# Antibody variants against a carrier domain-containing protein

The target is a carrier domain-containing protein from Alphaproteobacteria.

Target sequence: MPLTSTALIHYLHDDLNIDQEIAPETELFSSGMLDSVAMTNIIMYLEETAGIVVRPADVTLENFDTVKAIVDYAHAGA

Starting antibody Fv: VH: QVQLVQSGAEVKKPGSSVKVSCKASGYTFKNYLINWVRQAPGQGLEYLGIINTKYGGTNYNEKFKGRVTITADKSTSTAYMELSSLRSEDTAVYYCARTLAGGYSGKDAFDVWGQGTMVTVSS VL: DVVMTQSPLSLPVTLGQPASISCRSSQSLEEQWLGYPLYWFQQRPGQSPRRLIYQVSNRSSGVPDRFSGSGSGTDFTLKISRVEAEDVGVYYCMQGFFEPTTFGQGTKLEIK

Here is the predicted structure of the unmutated complex.
Amino acid sequence: MPLTSTALIHYLHDDLNIDQEIAPETELFSSGMLDSVAMTNIIMYLEETAGIVVRPADVTLENFDTVKAIVDYAHAGA
Amino acid sequence: QVQLVQSGAEVKKPGSSVKVSCKASGYTFKNYLINWVRQAPGQGLEYLGIINTKYGGTNYNEKFKGRVTITADKSTSTAYMELSSLRSEDTAVYYCARTLAGGYSGKDAFDVWGQGTMVTVSS
Amino acid sequence: DVVMTQSPLSLPVTLGQPASISCRSSQSLEEQWLGYPLYWFQQRPGQSPRRLIYQVSNRSSGVPDRFSGSGSGTDFTLKISRVEAEDVGVYYCMQGFFEPTTFGQGTKLEIK
């Protein structure tokens, strides 16, 4: 099943225990909401659920600062 | 015990293809990515690419793109690397190595290697 | 491609003496989110590579404490405080940050 914004938002709430409201455009890392531990967990989630390979140099705010960007990144790597 | 066991040595002619297998045991295959690396006789290590064994996402060294294909079969816990249009320069020992999903610079990257498969390309 | 340059390429060492191997990357490996993806491997004669060090300075399980790694940016070092006969082999650094993953040329450690 392809990764969706809804699935990723559920993961952030349920598994990473983020209580704040998250929309696809919410700034995750530049806002300080999430930290490097969360980044590692998101990468693990992407590789485990979407079956992609996350390239270390792609771990940037351009690709990872919003749910929308992360989902787009995952789809481009599929 | 955690193991990666590779297929046996191969002798191939230029222009042909080779497919090397890497069978995993002692761990949950789909939780790890499989890297492929080669070593020409008397030379250093060269990276070929990687596969996510769960759904098959790959990333290849651009030097080999178009000639290398990496696949995985979850039902047999086996990864494969196929190199086509073989040249004498492709003579090398080919290794597989595992990396835990999400472990790219952590303690679970490249932690277990296969024994190596010698591929000799000669006329 | 990021070039990983090792020095020396050949390292004869007297048993019990220290050894030091340098690895320099052509681009900084400093990483904001995931740590330094810099590794050291040992390859004994006739064997597969064995990971010694991950993230610059962390020893893999089962690696003796006489091995240590250090460095930052572009400059990294593997040290062996007292060389033993079993340390003979070729040592490689590797960066996993930039595509493609690249290895140093190797440093052959020999007992003189």
């Amino acid at each position: 099943m392809p990764l969706t914004s809804t699935a990723l938002i559920h993961y952030l709430h349920d598994d990473l225990n983020i209580d704040q409201e998250i929309a696809p455009e919410t700034e995750l890392f530049s806002s300080g909401m999430l930290d490097s531990v969360a980044m590692t967990n998101i990468i693990m989630y992407l590789e485990e659920t979407a079956g992609i390979v996350v390239r270390p140099a792609d771990v940037t705010l351009e690709n990872f600062d919003t749910v929308k960007a992360i989902v787009d990144y995952a789809h481009a790597g599929a | 015990q955690v193991q990666l066991v590779q297929s046996g040595a191969e002798v191939k002619k230029p222009g042909s293809s080779v497919k090397v297998s890497c069978k995993a045991s002692g761990y949950t295959f789909k939780n790890y990515l499989i890297n492929w690396v080669r070593q020409a006789p008397g030379q250093g290590l060269e990276y070929l690419g990687i596969i996510n064994t769960k759904y098959g996402g790959t990333n290849y060294n651009e030097k080999f793109k178009g000639r290398v294909t990496i696949t995985a079969d979850k039902s047999t816990s086996t990864a494969y690397m196929e190199l086509s249009s073989l040249r004498s320069e492709d003579t090398a020992v080919y290794y597989c190595a595992r990396t835990l999903a999400g472990g790219y610079s952590g303690k679970d990257a490249f932690d277990v290697w296969g024994q190596g498969t010698m591929v000799t390309v000669s006329s | 491609d990021v070039v990983m340059t090792q020095s020396p390429l050949s390292l004869p060492v007297t048993l019990g003496q220290p050894a030091s191997i340098s690895c320099r990357s052509s681009q900084s490996l400093e990483e904001q989110w995931l740590g330094y993806p810099l590794y050291w491997f040992q390859q004994r004669p006739g064997q597969s590579p064995r990971r010694l060090i991950y993230q610059v300075s962390n020893r893999s399980s089962g690696v003796p404490d006489r091995f240590s790694g250090s460095g930052s940016g572009t400059d990294f070092t593997l040290k062996i405080s007292r060389v033993e006969a079993e340390d003979v082999g070729v040592y490689y650094c590797m960066q996993g940050f930039f595509e493609p993953t690249t290895f140093g040329q190797g440093t052959k450690l020999e007992i003189k």

Every structure and binding outcome described here is a computational prediction, not a measurement.

## H:Y55->E + H:G57->A + H:Y104->T + L:W33->Y

The prefixes H: and L: mark the antibody's heavy and light chains, target residues have no prefix, and each chain is numbered sequentially. The parent is the best design so far, initially the starting Fv. Its H:Y55 rests against T49, A50 and G51, and H:G57 shares a backbone hydrogen bond with G51. H:Y104 touches P56, while L:W33 covers F29, D35, S36 and M39.

This mutant is predicted to bind far worse. It has no reliable placement on the target, so its contacts cannot be read. Shrinking or removing aromatic rings plausibly costs buried surface.

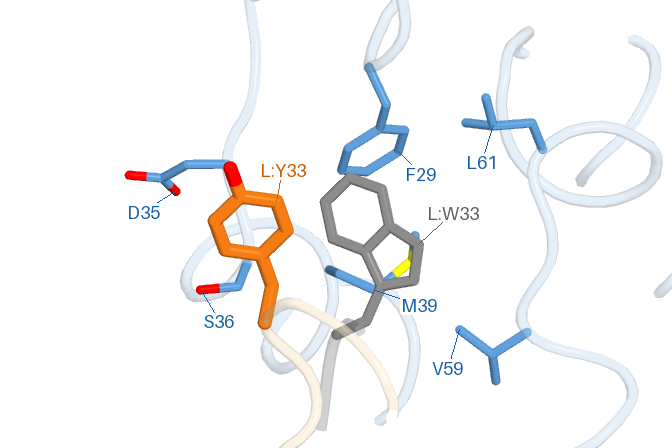
L:W33->Y laid onto the parent's pose near F29, S36 and M39, with the old side chain gray, the new one orange and target residues blue. Throughout, dashed lines are the polar contacts of just the one model drawn; some don't hold up in repeat predictions, and the text doesn't count them.

## H:Y32->R + H:L33->A + H:N52->S + H:G57->K

H:Y32 has no lasting target contact, and H:L33 touches V53. H:N52 hydrogen-bonds to the backbone of E47 and I52, near the bond from H:G57 to G51.

Predicted binding is worse, and the complex is uncertain. Serine may be too short to replace the asparagine's hydrogen bonds, though the other substitutions could matter as much.

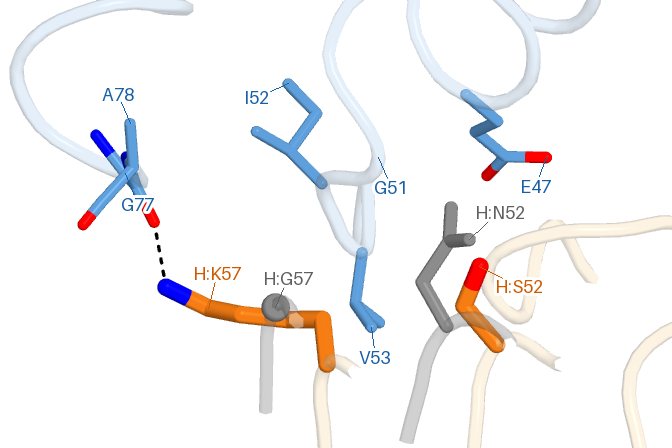
H:N52->S and H:G57->K with E47, G51, I52 and V53.

## H:G56->K + L:W33->I

H:G56 only grazes G51, whereas L:W33 spreads across the patch around F29 and M39.

The pair is predicted to bind far worse, with no dependable binding mode. Isoleucine probably cannot cover what the broad indole ring does, and lysine might also disturb the glycine-containing CDR-H2 loop.

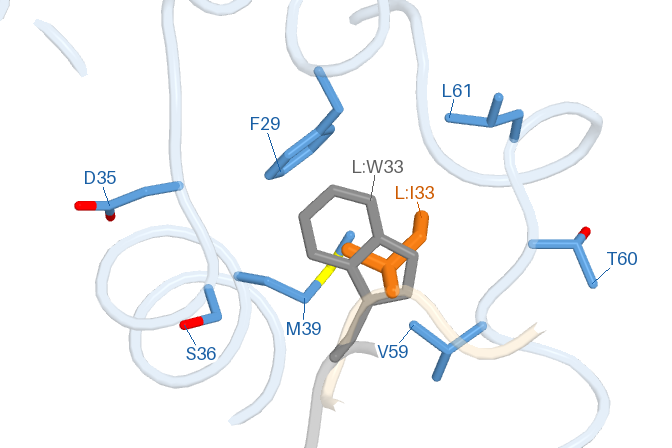
L:W33->I beside F29, M39, V59 and L61.

## H:N52->L + H:N59->I + H:Y104->I + L:F97->E

H:N52 bonds to the target backbone, H:N59 meets V53 and R55, and H:Y104 touches P56. L:F97 lies against P56 and A57, with a backbone hydrogen bond to A57.

Here the prediction is far worse binding, without a trustworthy pose. Leucine's side chain cannot form hydrogen bonds, and glutamate brings charge to a nonpolar contact. Either could contribute.

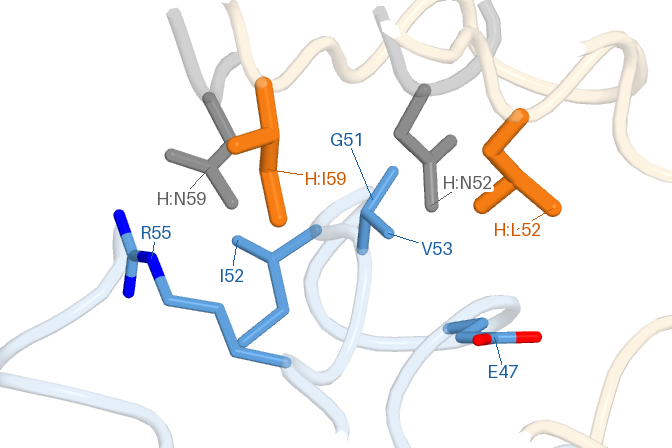
H:N52->L and H:N59->I near E47, I52, V53 and R55.

## H:N52->S + L:W33->Y

These substitutions keep the general character of H:N52, the polar partner of the E47 and I52 backbone, and of L:W33, the aromatic partner of F29 and M39.

The mutant is predicted to bind far worse and cannot be placed reliably. Both replacements are smaller, suggesting that reach matters as well as chemical class at one or both positions.

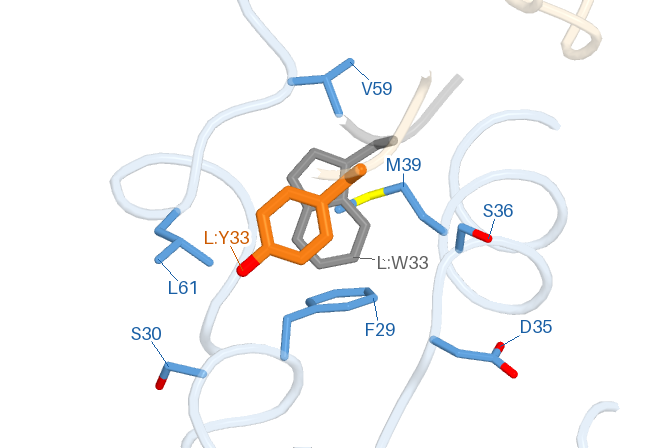
L:W33->Y with F29, D35, S36 and M39.

## H:Y55->F + H:A101->L + H:S105->D + L:E31->N

H:Y55 lies along T49 to G51. H:A101 only skims M44, E47 and E48, H:S105 has no consistent partner, and L:E31 brushes V59.

This combination is predicted to bind far better and becomes the parent. H:F55 retains T49 and G51, H:L101 settles against E47 and E48, H:D105 grazes T40, and L:N31 hydrogen-bonds to the P56 backbone. Elsewhere, H:Y104 gains I43 and E47 and L:W33 gains L61, while H:L33 leaves V53. Leucine may fill space beside the target helix, and asparagine can donate a hydrogen bond where glutamate cannot, but neither effect is isolated.

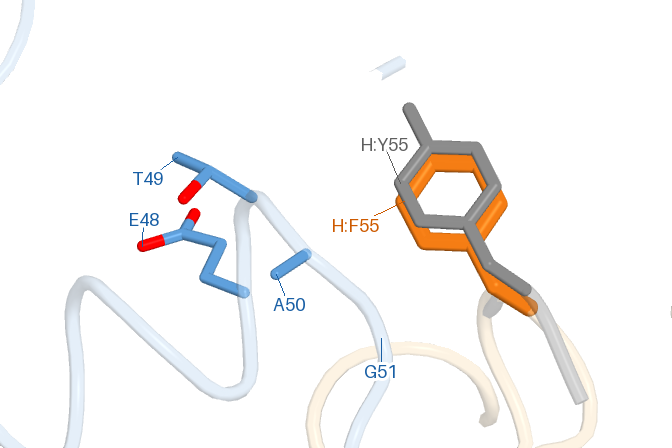
H:Y55->F alongside E48, T49, A50 and G51.

## H:G57->P + L:F97->W

Both old residues pair their backbone with the target's, H:G57 at G51 and L:F97 at A57. L:F97 also touches P56.

Relative to the new parent, the mutant is predicted to bind worse. H:P57 touches G51 and I52, and L:W97 stays on P56 and A57, but both hydrogen bonds disappear, as does the contact of H:I50 with V53. Proline lacks a backbone NH, and the larger ring may shift CDR-L3 out of register.

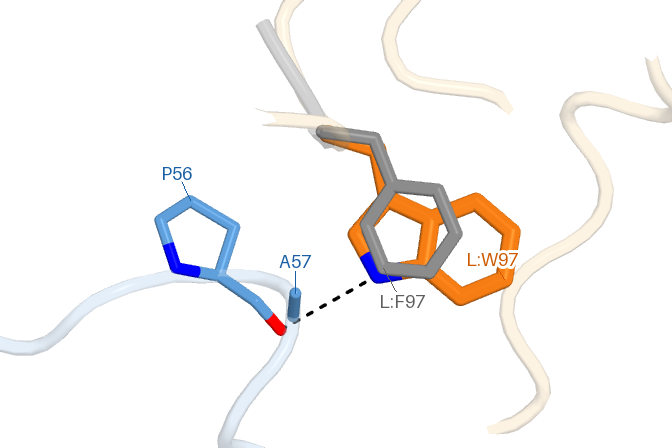
L:F97->W next to P56 and A57.

## L:N31->R + L:F97->I

L:N31 bonds to the backbone of P56, while L:F97 holds P56 and A57.

Far worse binding is predicted. L:R31 merely brushes P56, L:I97 hardly reaches P56 and A57, and neither keeps its hydrogen bond. This loop seems to need a close fit that a long arginine and a branched isoleucine together fail to supply.

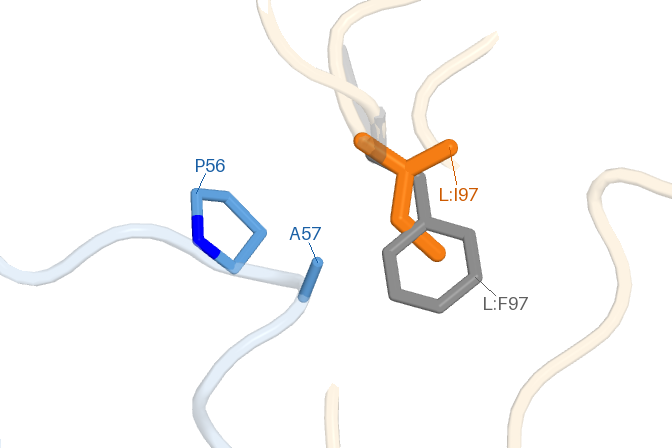
L:F97->I with P56 and A57.

## H:T58->A + H:L101->R + L:W33->F + L:G96->T

H:T58 and L:G96 make glancing contact with V53 and P56, respectively. H:L101 rests on E47 and E48, and L:W33 spans F29, S36, M39, V59 and L61.

The mutant is predicted to bind far worse, and its position on the target is unresolved. Arginine near glutamates might look attractive, but any benefit is outweighed, perhaps by the smaller ring of L:F33.

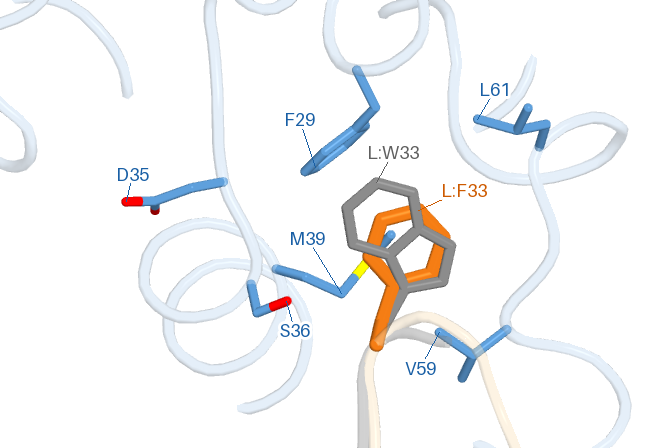
L:W33->F among F29, M39, V59 and L61.

## H:L101->A + H:Y104->S + L:N31->E + L:E99->P

H:L101, on E47 and E48, and L:N31, bonded to P56, revert to their starting residues. H:Y104 touches I43, E47, V54 and P56, hydrogen-bonding to E47 and the V54 backbone. L:E99 lies against R55.

Together the substitutions give far worse predicted binding and no credible pose. They probably weaken the hold on both the helix and the following loop.

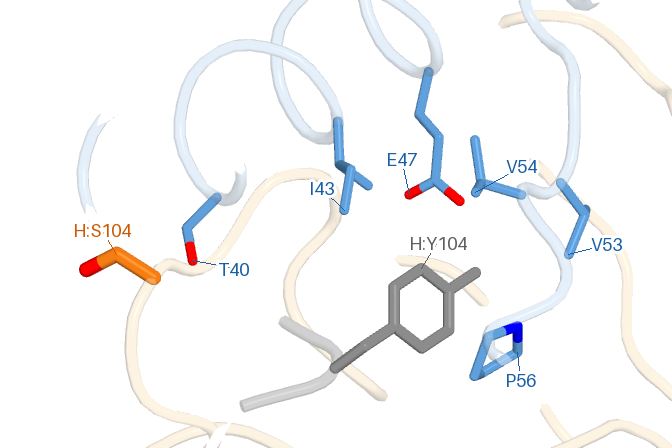
H:Y104->S laid onto the parent's pose near I43, E47, V54 and P56.

## L:F98->Q

L:F98 sits in CDR-L3 between residues that touch the target, but has no stable contact of its own.

This mutant is predicted to bind better and takes over as parent. L:Q98 now meets A57. Framework residue H:Y47 gains a hydrogen bond to R55, L:L34 reaches I43, and H:Y104 trades I43 and its E47 hydrogen bond for contact with R55. H:N59 loosens from V53. The gain belongs to this lone substitution, perhaps because the slimmer, flexible glutamine lets the interface settle around R55 and A57.

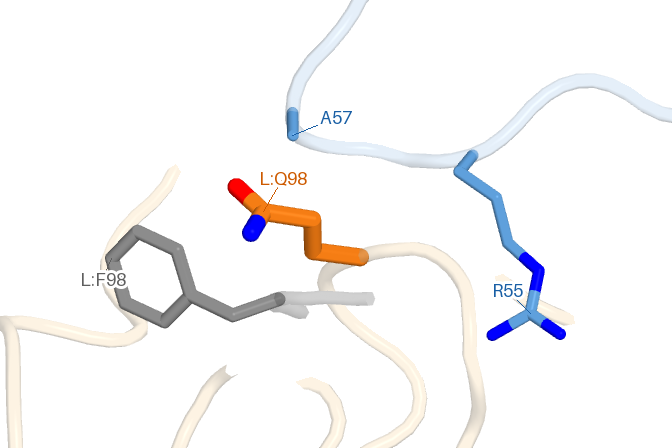
L:F98->Q near R55 and A57.

## H:L101->S + H:Y104->S + L:W33->I + L:Q98->Y

H:L101 contacts E47 and E48, H:Y104 contacts R55 and P56, and L:Q98 touches A57. L:W33 covers F29, S36, M39 and V59 through L61.

Binding is predicted to be far worse, with no well-defined complex. Cutting down several large side chains likely removes too much packing, and the effect of L:Y98 cannot be separated.

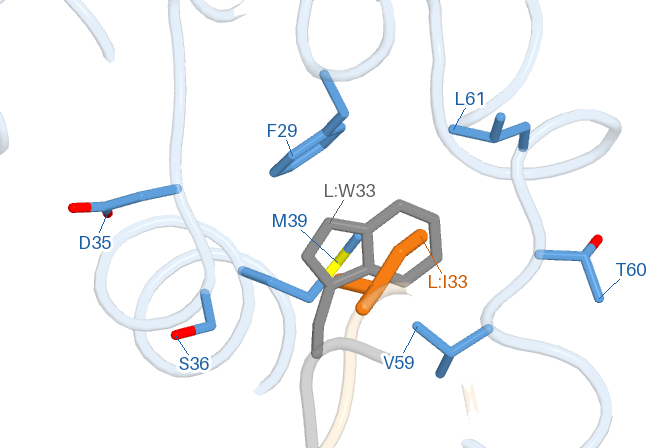
L:W33->I with F29, M39, V59, T60 and L61.

## H:Y104->E + L:L34->Y

H:Y104 lies on R55 and P56, and L:L34 sits against the nonpolar I43, P56 and V59.

The pair is predicted to bind far worse. H:E104 touches T40 instead, while L:Y34 keeps the leucine's partners. L:W33 loses F29 and T60, and the L:G96 backbone loses its hydrogen bond to R55. Removing one ring and adding bulk beside the tryptophan may unseat these neighbors.

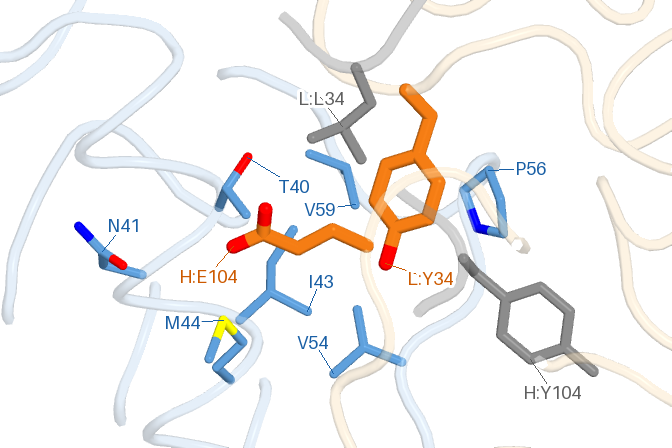
L:L34->Y and H:Y104->E near T40, I43, P56 and V59.

## H:N59->D + L:W33->P + L:L34->R + L:P37->L

H:N59 only skims V53. In CDR-L1, L:W33 covers the patch around M39, L:L34 meets I43, P56 and V59, and L:P37 touches P56.

The computed outcome is far worse binding, with no settled pose. A likely cause is the remodeling of CDR-L1, which loses its indole, gains a charge at a nonpolar contact and has its proline moved.

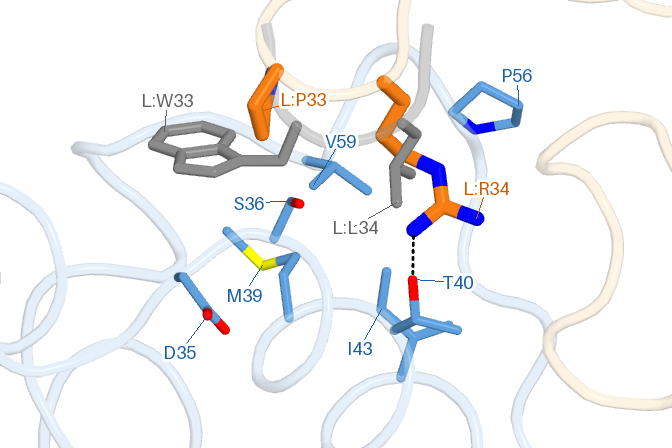
L:W33->P and L:L34->R with M39, I43, P56 and V59.

## H:L101->I + H:Y104->R

Within CDR-H3, H:L101 leans on E47 and E48, and H:Y104 on R55 and P56.

This mutant is predicted to bind worse. H:I101 keeps the same partners, but H:R104 moves to T40. The bond from L:G96 to R55 is lost, although H:K54 gains one to the E48 backbone. The contacts make arginine the likelier cause, since it, like glutamate, abandons the tyrosine's site.

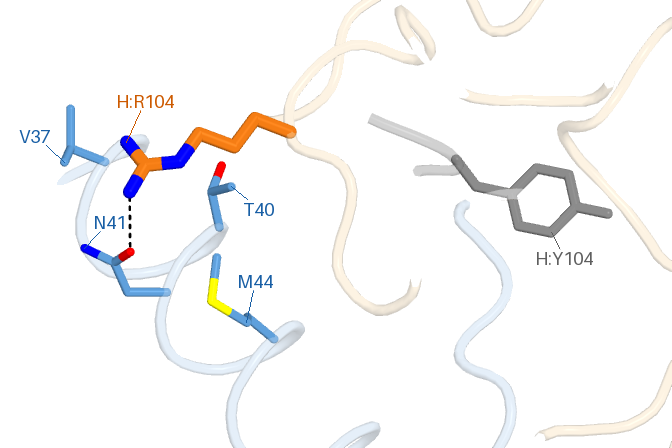
H:Y104->R, with the parent laid onto the new pose, near V37, T40, N41 and M44.

## L:W33->V

Only L:W33 changes here, the partner of F29, S36, M39, V59, T60 and L61.

With valine, the antibody is predicted to bind far worse. L:V33 reaches just M39 and V59. The heavy chain also shifts: H:Y47 and H:Y104 lose R55, and new contacts such as H:N59 with R55 do not compensate. Hydrophobicity alone appears insufficient, and the patch probably needs the breadth of tryptophan, consistent with the earlier replacements here.

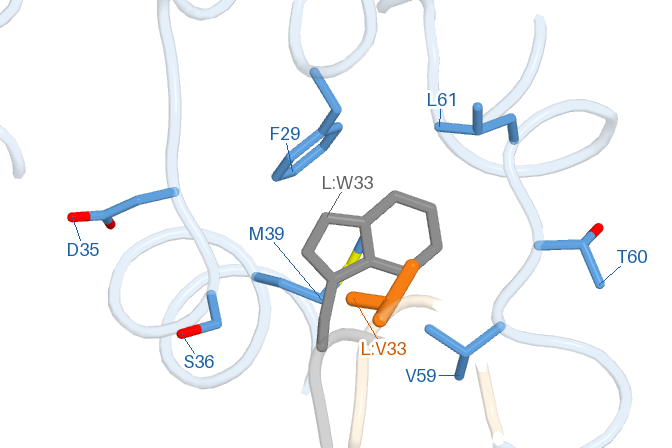
L:W33->V beside F29, S36, M39, V59, T60 and L61.

## H:F55->L + H:D105->S

H:F55 lies against E48, T49 and G51. H:D105, which returns to its starting serine, grazes T40.

Better binding is predicted, and this mutant becomes the parent. H:L55 contacts T49, A50 and G51, H:S105 meets I43, and H:Y104 gains V53. Leucine may fit the helix end more closely, and removing a negative charge may suit this acidic target. Their contributions cannot be separated, but a substitution from a successful group can evidently be worth revisiting.

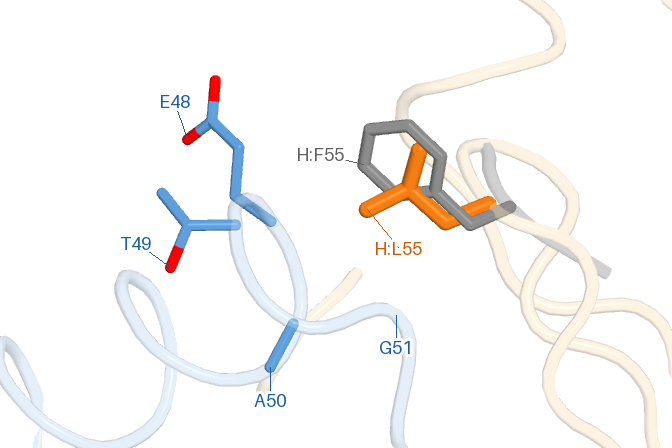
H:F55->L with E48, T49, A50 and G51.

## H:L101->N + L:L34->G

H:L101 now rests on E47, and L:L34 on I43, P56 and V59.

The mutant is predicted to bind far worse and has no reliable placement. Glycine removes a side chain and asparagine makes another polar, so lost nonpolar packing is a reasonable explanation.

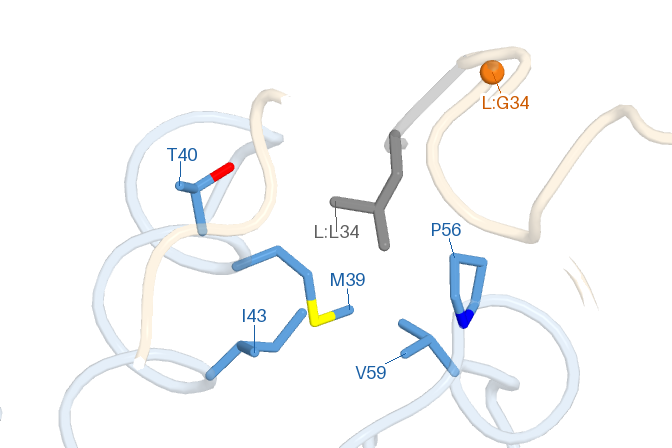
L:L34->G laid onto the parent's pose near I43, P56 and V59.

## The final design and what this target wants

The best design overall is the H:F55->L + H:D105->S mutant. It differs from the start by H:Y55->L + H:A101->L + L:E31->N + L:F98->Q and is predicted to bind far better, with a confidently modeled interface.

Final sequence: VH: QVQLVQSGAEVKKPGSSVKVSCKASGYTFKNYLINWVRQAPGQGLEYLGIINTKLGGTNYNEKFKGRVTITADKSTSTAYMELSSLRSEDTAVYYCARTLLGGYSGKDAFDVWGQGTMVTVSS VL: DVVMTQSPLSLPVTLGQPASISCRSSQSLENQWLGYPLYWFQQRPGQSPRRLIYQVSNRSSGVPDRFSGSGSGTDFTLKISRVEAEDVGVYYCMQGFQEPTTFGQGTKLEIK

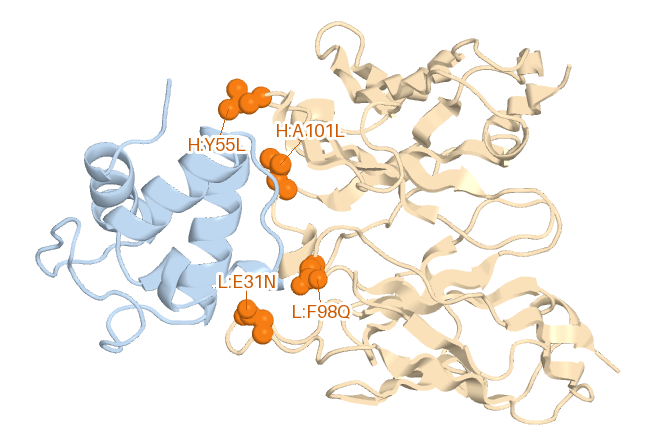
The whole final complex, with the target pale blue, the binder pale orange and side chains that differ from the start as orange spheres.

The predictions most clearly favor a broad aromatic ring, L:W33, across F29, S36, M39 and V59 through L61. Every mutant replacing it fares far worse, although only valine is tested alone. They also favor leucines at L:34 against I43, P56 and V59, at H:101 against E47, and at H:55 along T49 to G51. Aromatics suit H:104, where tyrosine meets V53 and R55, and L:97, where phenylalanine meets P56 and A57. These further preferences come from combined substitutions and are less certain.

The favored polar contacts center on the target's exposed backbone and R55. H:N52 bonds to the backbone of E47, G51 and I52, and L:N31 to that of P56 and V59, while H:G57 and L:F97 pair backbone to backbone with G51 and A57. R55 takes a salt bridge from L:E99 and hydrogen bonds with H:Y47, L:T101 and the L:G96 backbone. Beside A57, glutamine is preferred to phenylalanine at L:98.

The predictions argue against shrinking the main packing residues, putting charges in their place, and introducing proline or extra bulk where the backbones pair.